Substitutions in a minibinder for a DUF4142 domain protein

The starting design is a 63-residue minibinder with three helices, and the model finds no dependable way to seat it on its target, a DUF4142 domain-containing protein from Bacteroidota. Every structure here, like every gain, loss or unchanged result, is a computational estimate rather than a measurement.

Target: MKYRSLFFLYAITFLFACKTIEPNKNEVRVERKNAAKAEKGKVNKDIADFLVSAADGRMMGMKQGKLAVLKGTTSEIRAYGQLMESDQAKMLKVIKKLAKKRKITLPRIISAEKEDGFKDLTAKSDKAFDKKFIKMMKIDHKRDIKEFKNAREFNDPEIKAFAEEYLPMIQSHLDKLDGLKD

Starting design: MKLNDSEKREMILEMIRKVQEEARRKGLTKSQRIIKMGELIRANKFTLTIEDIDIIEEKLKEN

Predicted complex (target, then binder):
């Protein structure tokens, strides 16, 4: 039955379209500038993509950390928020230096996808906030570990050293989440 | 007690003013200002919007 197959394909397309978030203007600008530099051989595109993603994640972690200090219901969650503010900022400073040296353009604000996730988190209160915060932090840090492990394979000694130096910190952040009660 | 949006905004702005005054007197860091603000927000038990959070972050950014 041909129209049942068409309805199935249409339904799948609709679901994917509903989850698609358009990049913001800052994301488009950053991608365009780095791609142009990579086409001219001036930047390594894979390293640029890593540093852009890492900067975006650090800025998000800092925003989530500030939010947890404001809204977290336990002293432990609020202290974890402070840790995010300080440690994510520390990593971001190094990312900025690595990007500057390589003439890689970094985002100035978080990505649209992260803005949407931040909006969802701000809508939570009390224990619902605590639960959503812990869940998001676990997901984010697991993704960070994977990205930083991959960055160890770049043919760039400073990027490898950066990833190696900060992987223990990211793992520690993830481990601390198991001790938080929601 | 539930506040309307105008009353909540006025309370948030007053809390920010109090935190900034204390920060000036005691030399509070940005982190210490955010902690103080969180204490006031939790004591008043109202829900923050994105606009509220943006105002708080912007006003408490400066050392």
């Amino acid at each position: 039955m041909k129209y049942r197959s068409l309805f199935f394909l249409y339904a799948i397309t609709f679901l994917f379209a509903c989850k698609t978030i358009e990049p913001n203007k800052n994301e488009v600008r950053v991608e365009r500038k780095n791609a142009a530099k990579a086409e001219k051989g001036k930047v390594n595109k894979d390293i640029a993509d890593f540093l852009v993603s890492a900067a975006d994640g650090r800025m998000m972690g800092m925003k989530q950390g500030k939010l947890a200090v404001l809204k977290g219901t336990t002293s432990e969650i609020r202290a974890y928020g402070q840790l995010m503010e300080s440690d994510q900022a520390k990593m971001l400073k190094v990312i900025k230096k690595l990007a500057k040296k390589r003439k890689i353009t970094l985002p100035r604000i978080i990505s649209a996808e992260k803005e949407d996730g931040f909006k969802d988190l701000t809508a939570k209160s009390d224990k619902a906030f605590d639960k959503k915060f812990i869940k998001m932090m676990k997901i984010d840090h697991k993704r960070d570990i994977k990205e930083f492990k991959n960055a160890r394979e770049f043919n760039d000694p400073e990027i490898k050293a950066f990833a190696e130096e900060y992987l223990p910190m990211i793992q520690s952040h993830l481990d601390k989440l198991d001790g938080l009660k929601d | 007690m539930k506040l309307n949006d105008s009353e909540k905004r006025e309370m948030i702005l007053e809390m920010i003013r109090k935190v900034q005054e204390e920060a000036r007197r005691k030399g509070l860091t940005k982190s210490q200002r955010i902690i103080k603000m969180g204490e006031l927000i939790r004591a008043n038990k109202f829900t923050l919007t994105i606009e509220d959070i943006d105002i708080i972050e912007e006003k408490l950014k400066e050392n």

Each trial changes the working design, the best binder so far, and is compared with it. Residues belong to the binder unless identified as the target's.

What does I34L/R42W/I53Y do? I34 and R42 lie in helix 2 and I53 in helix 3, all without reliable contacts.

Prediction: The modelled interface deteriorates, and the starting design is kept. The variant also lacks a settled position, so contacts cannot explain the loss.

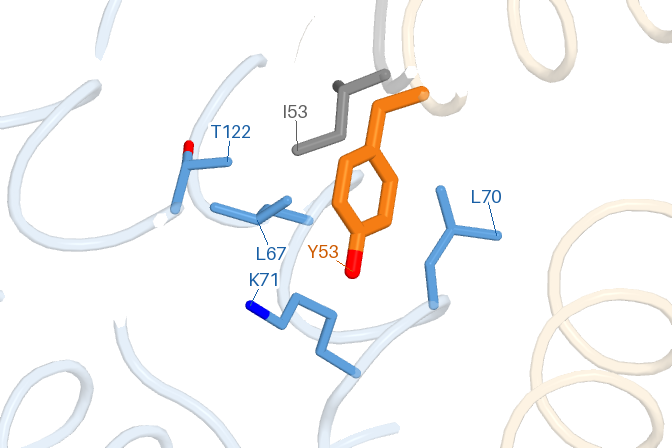
I53Y near target L67, L70, K71 and T122, with the old side chain gray, the new one orange and target residues blue. Here and below, any dashes link polar atoms that lie close in one sampled model; the text goes by what most predictions agree on, which may be fewer bonds.

How does I50L fare? The isoleucine, in helix 3, has no established partner on the target.

Prediction: The modelled interface is essentially unchanged, and the substitution is not adopted. Leucine is a similar hydrophobic residue of the same size, and the binder's placement stays uncertain.

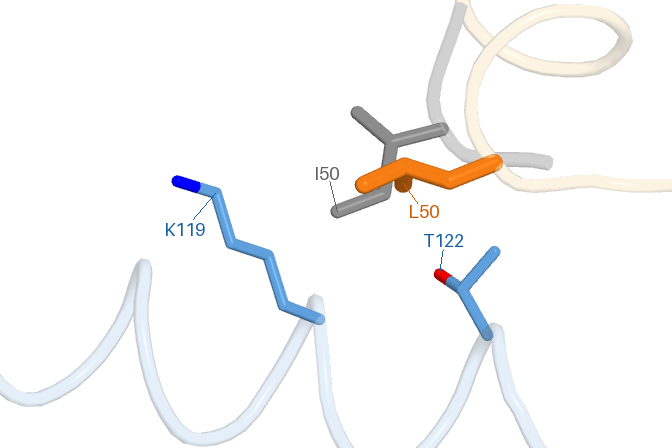
I50L with target K119 and T122.

What about I50V/I53K? This shortens one helix 3 isoleucine and swaps another for a charged residue, neither having known contacts.

Prediction: The modelled interface deteriorates, and both are dropped. Losing hydrophobic surface may matter, but there is still no trustworthy arrangement to check that against.

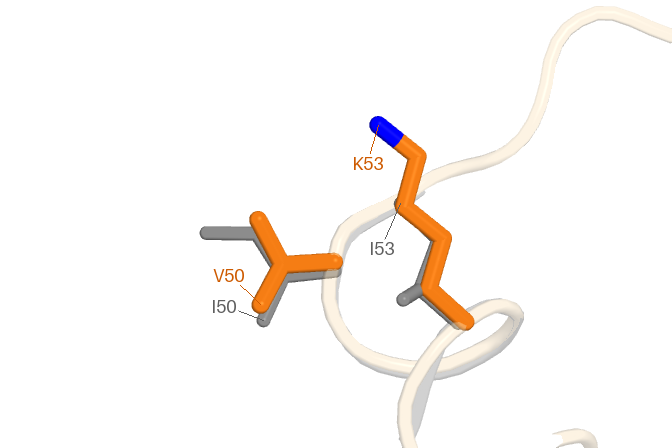
I53K and I50V, with the old binder laid onto the new pose and no target residue close enough to draw.

What follows from A23G/I56L? Neither A23 in helix 1 nor I56 in helix 3 has a defined contact.

Prediction: The modelled interface improves, and this becomes the working design. The binder now takes a definite position, with L56 against target L70 and G23 making no lasting contact. Pairing two leucines buries hydrophobic surface, which may help, though neither substitution is tested alone.

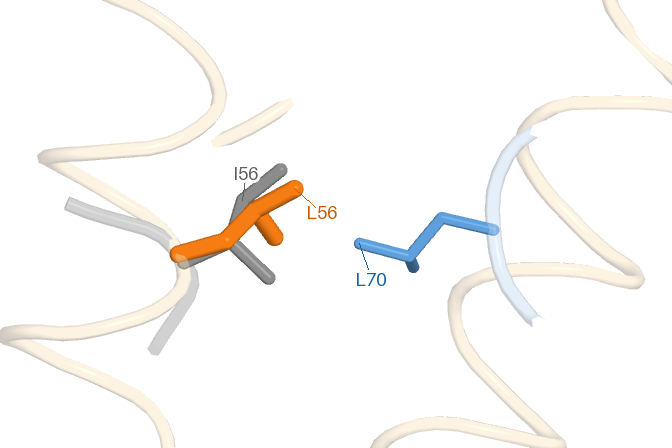
I56L with target L70.

How does the design respond to T47D/I50Y? T47, in the loop before helix 3, grazes target S125, while I50 rests on target K119 and T122.

Prediction: Together they improve the modelled interface and are carried forward. D47 hydrogen-bonds to target S125. Y50 hydrogen-bonds to target E115 and lies against target E115, F118 and K119, while I53 gains packing on target F118. Tyrosine seems suited to this mixed patch, offering a ring for the nonpolar parts and a hydroxyl for the glutamate, but aspartate may share the credit.

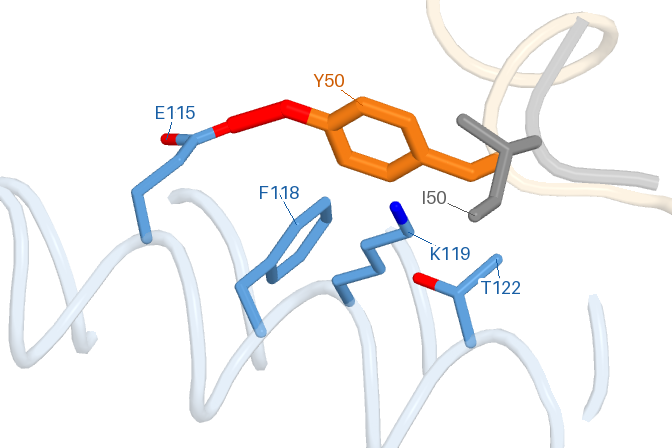
I50Y with target E115, F118, K119 and T122.

What is the effect of G38I? This helix 2 glycine lightly touches target V69 and L70.

Prediction: The modelled interface deteriorates sharply, so glycine stays. The binder loses its defined placement. Helix 2 probably passes too close to the target here to fit a branched side chain.

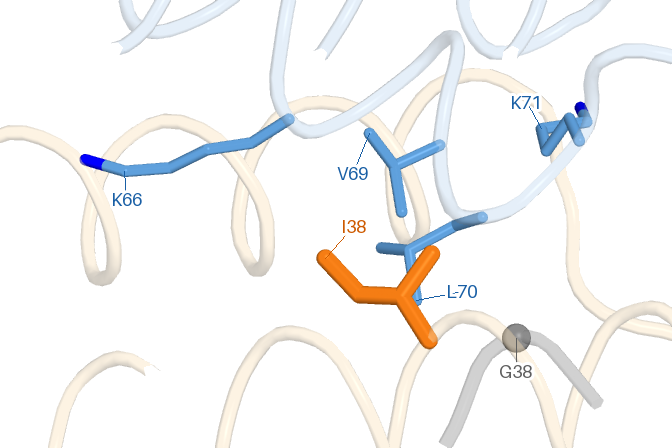
G38I laid onto the earlier design's pose, with target K66, V69, L70 and K71.

And D52E? The helix 3 aspartate has no persistent contact with the target.

Prediction: The modelled interface deteriorates, and D52 is retained. Glutamate keeps the charge and likewise finds no partner, so the contacts leave this result unexplained.

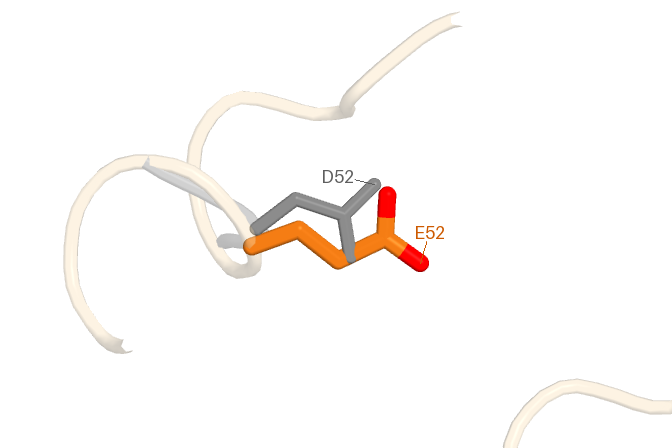
D52E, with no target residue close enough to draw.

What happens with D54L? This aspartate, also in helix 3, makes no regular target contact.

Prediction: The modelled interface improves, and L54 joins the working design. It makes no lasting contact itself, but Y50 now packs on target T122 as well. The benefit may be indirect, since leucine favors a helix more than aspartate does and removes a negative charge near target E115.

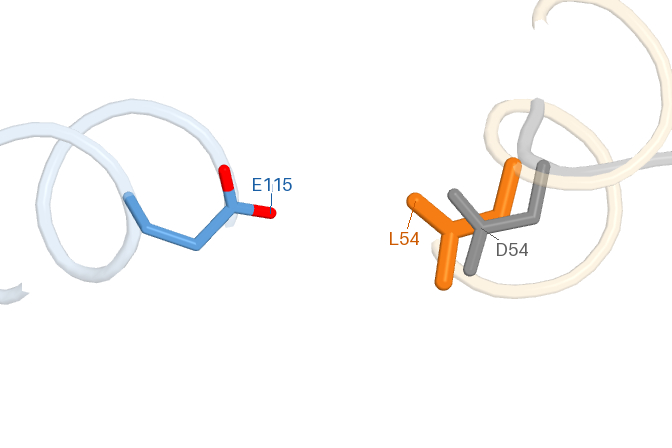
D54L with target E115.

Where does S31K/R42W lead? In helix 2, S31 hydrogen-bonds to target E85. R42 hydrogen-bonds to the backbone of target V69 and lies against target R78, despite their shared positive charge.

Prediction: It leads to a large deterioration of the modelled interface and is discarded. The model can no longer place the binder reliably. Lysine could in principle pair with the glutamate, but it may be too long, or tryptophan may be a poor replacement for the flexible arginine.

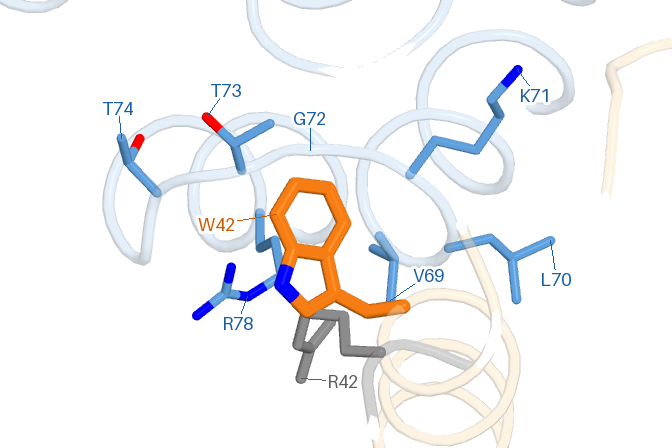
R42W laid onto the earlier design's pose, with target V69, L70, K71, G72 and R78 among the residues drawn.

What does I34P/I41L/D47P bring? In helix 2, I34 packs against target V69 and L70, and I41 brushes target L70. D47 has its hydrogen bond to target S125.

Prediction: The modelled interface deteriorates greatly, and none is kept. P34 rests on target K66 instead, and P47 loses its hold on the target. L41 and M37 now pack on target L70, and L48 on target K71, without making up the loss. Proline may distort helix 2, and it cannot reproduce the aspartate's hydrogen bond.

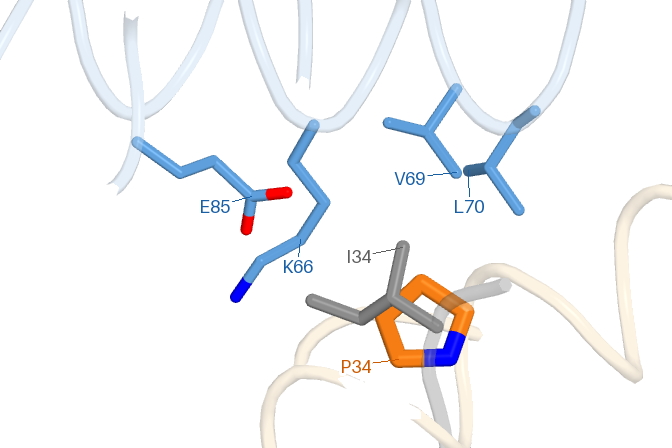
I34P with target K66, V69, L70 and E85.

How does S31Y/L48D turn out? S31 hydrogen-bonds to target E85, and loop residue L48 skims target L70, K71 and T122.

Prediction: The modelled interface deteriorates severely, leaving the working design as it was. The binder's position becomes uncertain. Tyrosine may crowd the serine's site, or aspartate may be unwelcome beside the target's leucine.

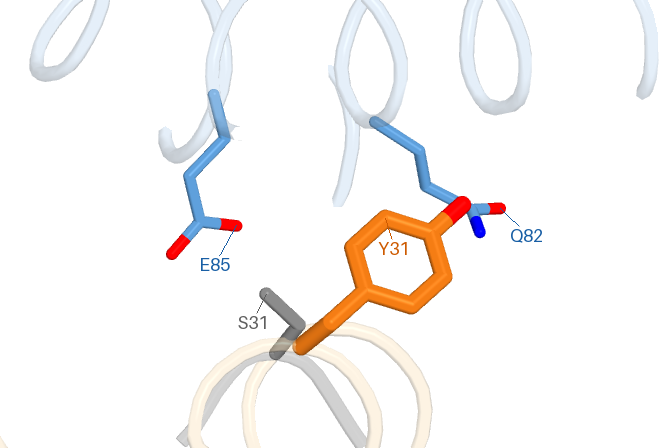
S31Y laid onto the earlier design's pose, with target Q82 and E85.

What comes of G38F/E57Y? G38 sits lightly against target V69 and L70, and E57 in helix 3 forms a salt bridge with target K63.

Prediction: A steep deterioration of the modelled interface rules out the pair. No reliable arrangement remains. Crowding at position 38 would agree with the G38I result, although tyrosine also removes the charge needed for the salt bridge.

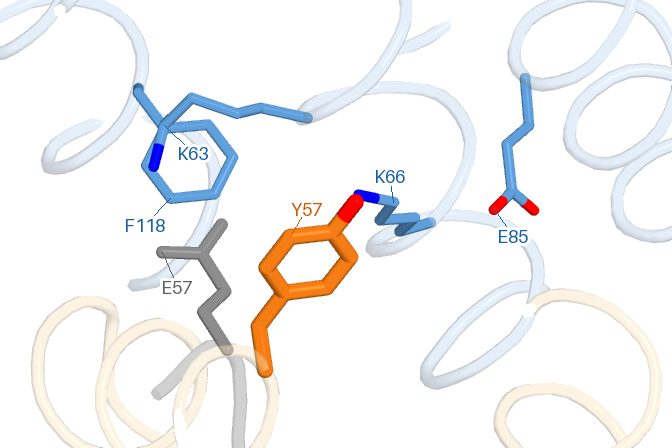
E57Y laid onto the earlier design's pose, with target K63, K66, E85 and F118.

What does R42L do alone? The arginine bonds to the backbone of target V69 and packs against the like-charged target R78.

Prediction: The modelled interface deteriorates markedly, so arginine stays. The binder again has no settled placement, although a possible repulsion is gone. Along with the trials containing R42W, this suggests that a long polar side chain suits the site better than a hydrophobic one.

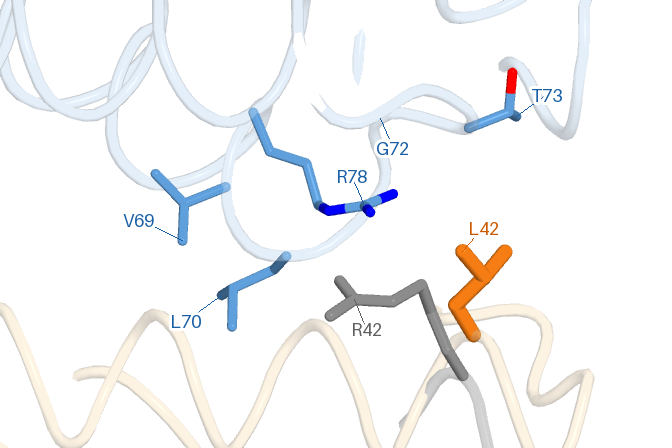
R42L with target V69, L70, G72, T73 and R78.

How about K8Q? This helix 1 lysine has no sustained contact with the target.

Prediction: The modelled interface improves, and Q8 is adopted. Glutamine has no lasting contact either. Less positive charge might suit this lysine-rich target, but the contacts offer no explanation.

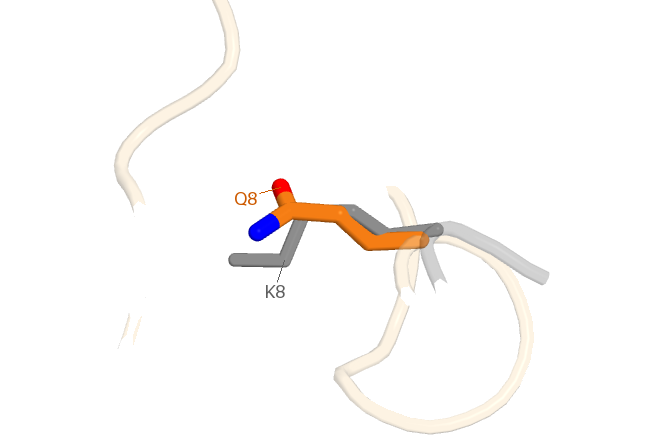
K8Q, with no target residue close enough to draw.

What results from I53L/E57H? I53 nestles against target L67, F118 and T122. E57 pairs with target K63 and packs on target K66 and F118.

Prediction: The modelled interface deteriorates substantially, and both are set aside. L53 keeps target L67 and T122, while H57 hydrogen-bonds to target K66. The salt bridge is gone and neither residue packs on target F118 any longer, and either loss could be responsible.

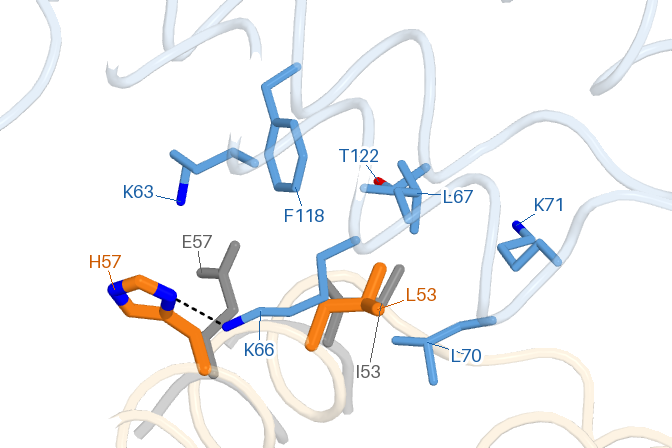
I53L and E57H with target K63, K66, L67, F118 and T122 among the residues drawn.

What does I12V/I41V/L56I change? I12 in helix 1 has no stable target contact, while I41 and L56 only graze target L70.

Prediction: The modelled interface improves, making this the working design. V12 still lacks a partner and V41 still grazes target L70, but the restored I56 packs against that leucine. K30 no longer sits near the like-charged target K66, and R42 loses its backbone hydrogen bond, so that bond appears dispensable. Closer packing and less repulsion may help, though no single substitution can be credited.

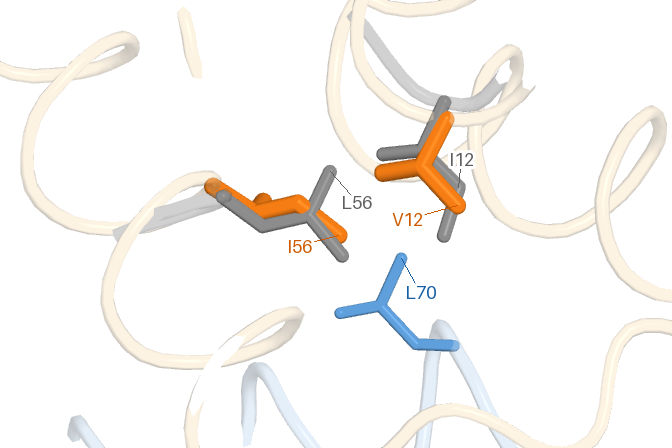
L56I and I12V with target L70.

What is the result of N4T/L48P? N4, in a loop near the N-terminus, has no lasting target contact, and L48 brushes target L70, K71 and T122.

Prediction: The modelled interface deteriorates heavily, and the pair is rejected. T4 finds no partner, and P48 grazes only target K71 and T122. D47 gains a salt bridge with target K71, I34 meets target E85, and R42 regains its backbone bond. However, I34 leaves target L70, and Y50 and I53 leave target T122. Proline may reshape the loop and shift both helices, trading away more valuable packing.

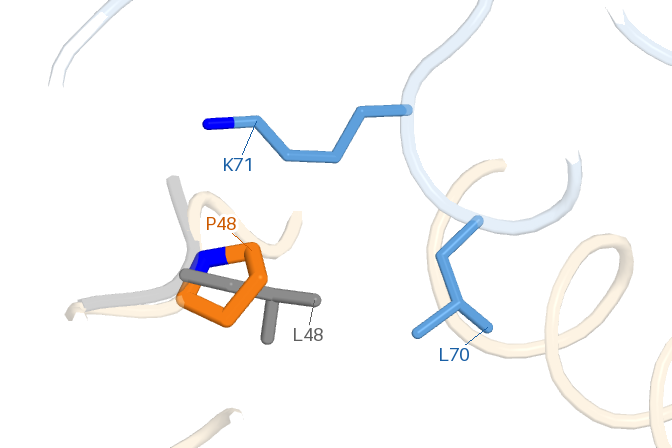
L48P with target L70 and K71.

The best design overall comes from the I12V/I41V/L56I trial. It is predicted to be far better than the start, with a confidently modelled interface. It carries K8Q/I12V/A23G/I41V/T47D/I50Y/D54L, position 56 having returned to isoleucine.

Final design: MKLNDSEQREMVLEMIRKVQEEGRRKGLTKSQRIIKMGELVRANKFDLTYEDILIIEEKLKEN

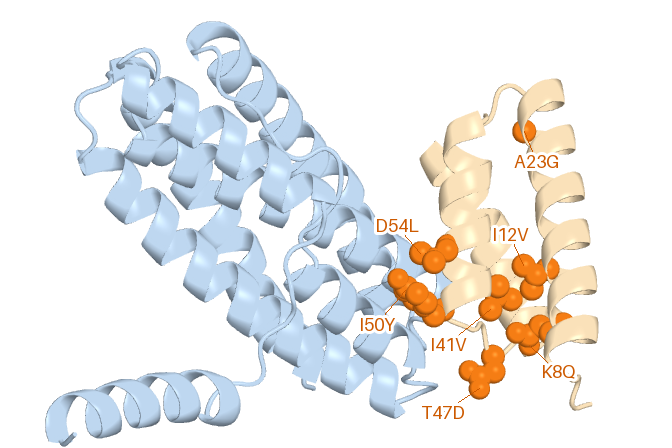
The whole final complex, with the target pale blue, the binder pale orange and side chains that differ from the start as orange spheres.

For this target, the predictions favor a hydrophobic core of contacts across binder helices 2 and 3. I34 covers target K66, V69 and L70, I35 meets target Q82, I53 fits against target L67, F118 and T122, and I56 rests on target L70. At position 50 they favor tyrosine, which spans target E115, F118, K119 and T122 and hydrogen-bonds to the glutamate.

Around that core, they favor acidic side chains at 47, for target S125, and at 57, for target K63, along with arginine at 42 beside target R78 and glycine at 38. The clearest things to avoid are bulk at 38 and a hydrophobic replacement at 42. Large residues at 31, aspartate at 48 and proline at 34, 47 or 48 also look unfavorable, though each is tested only in combination.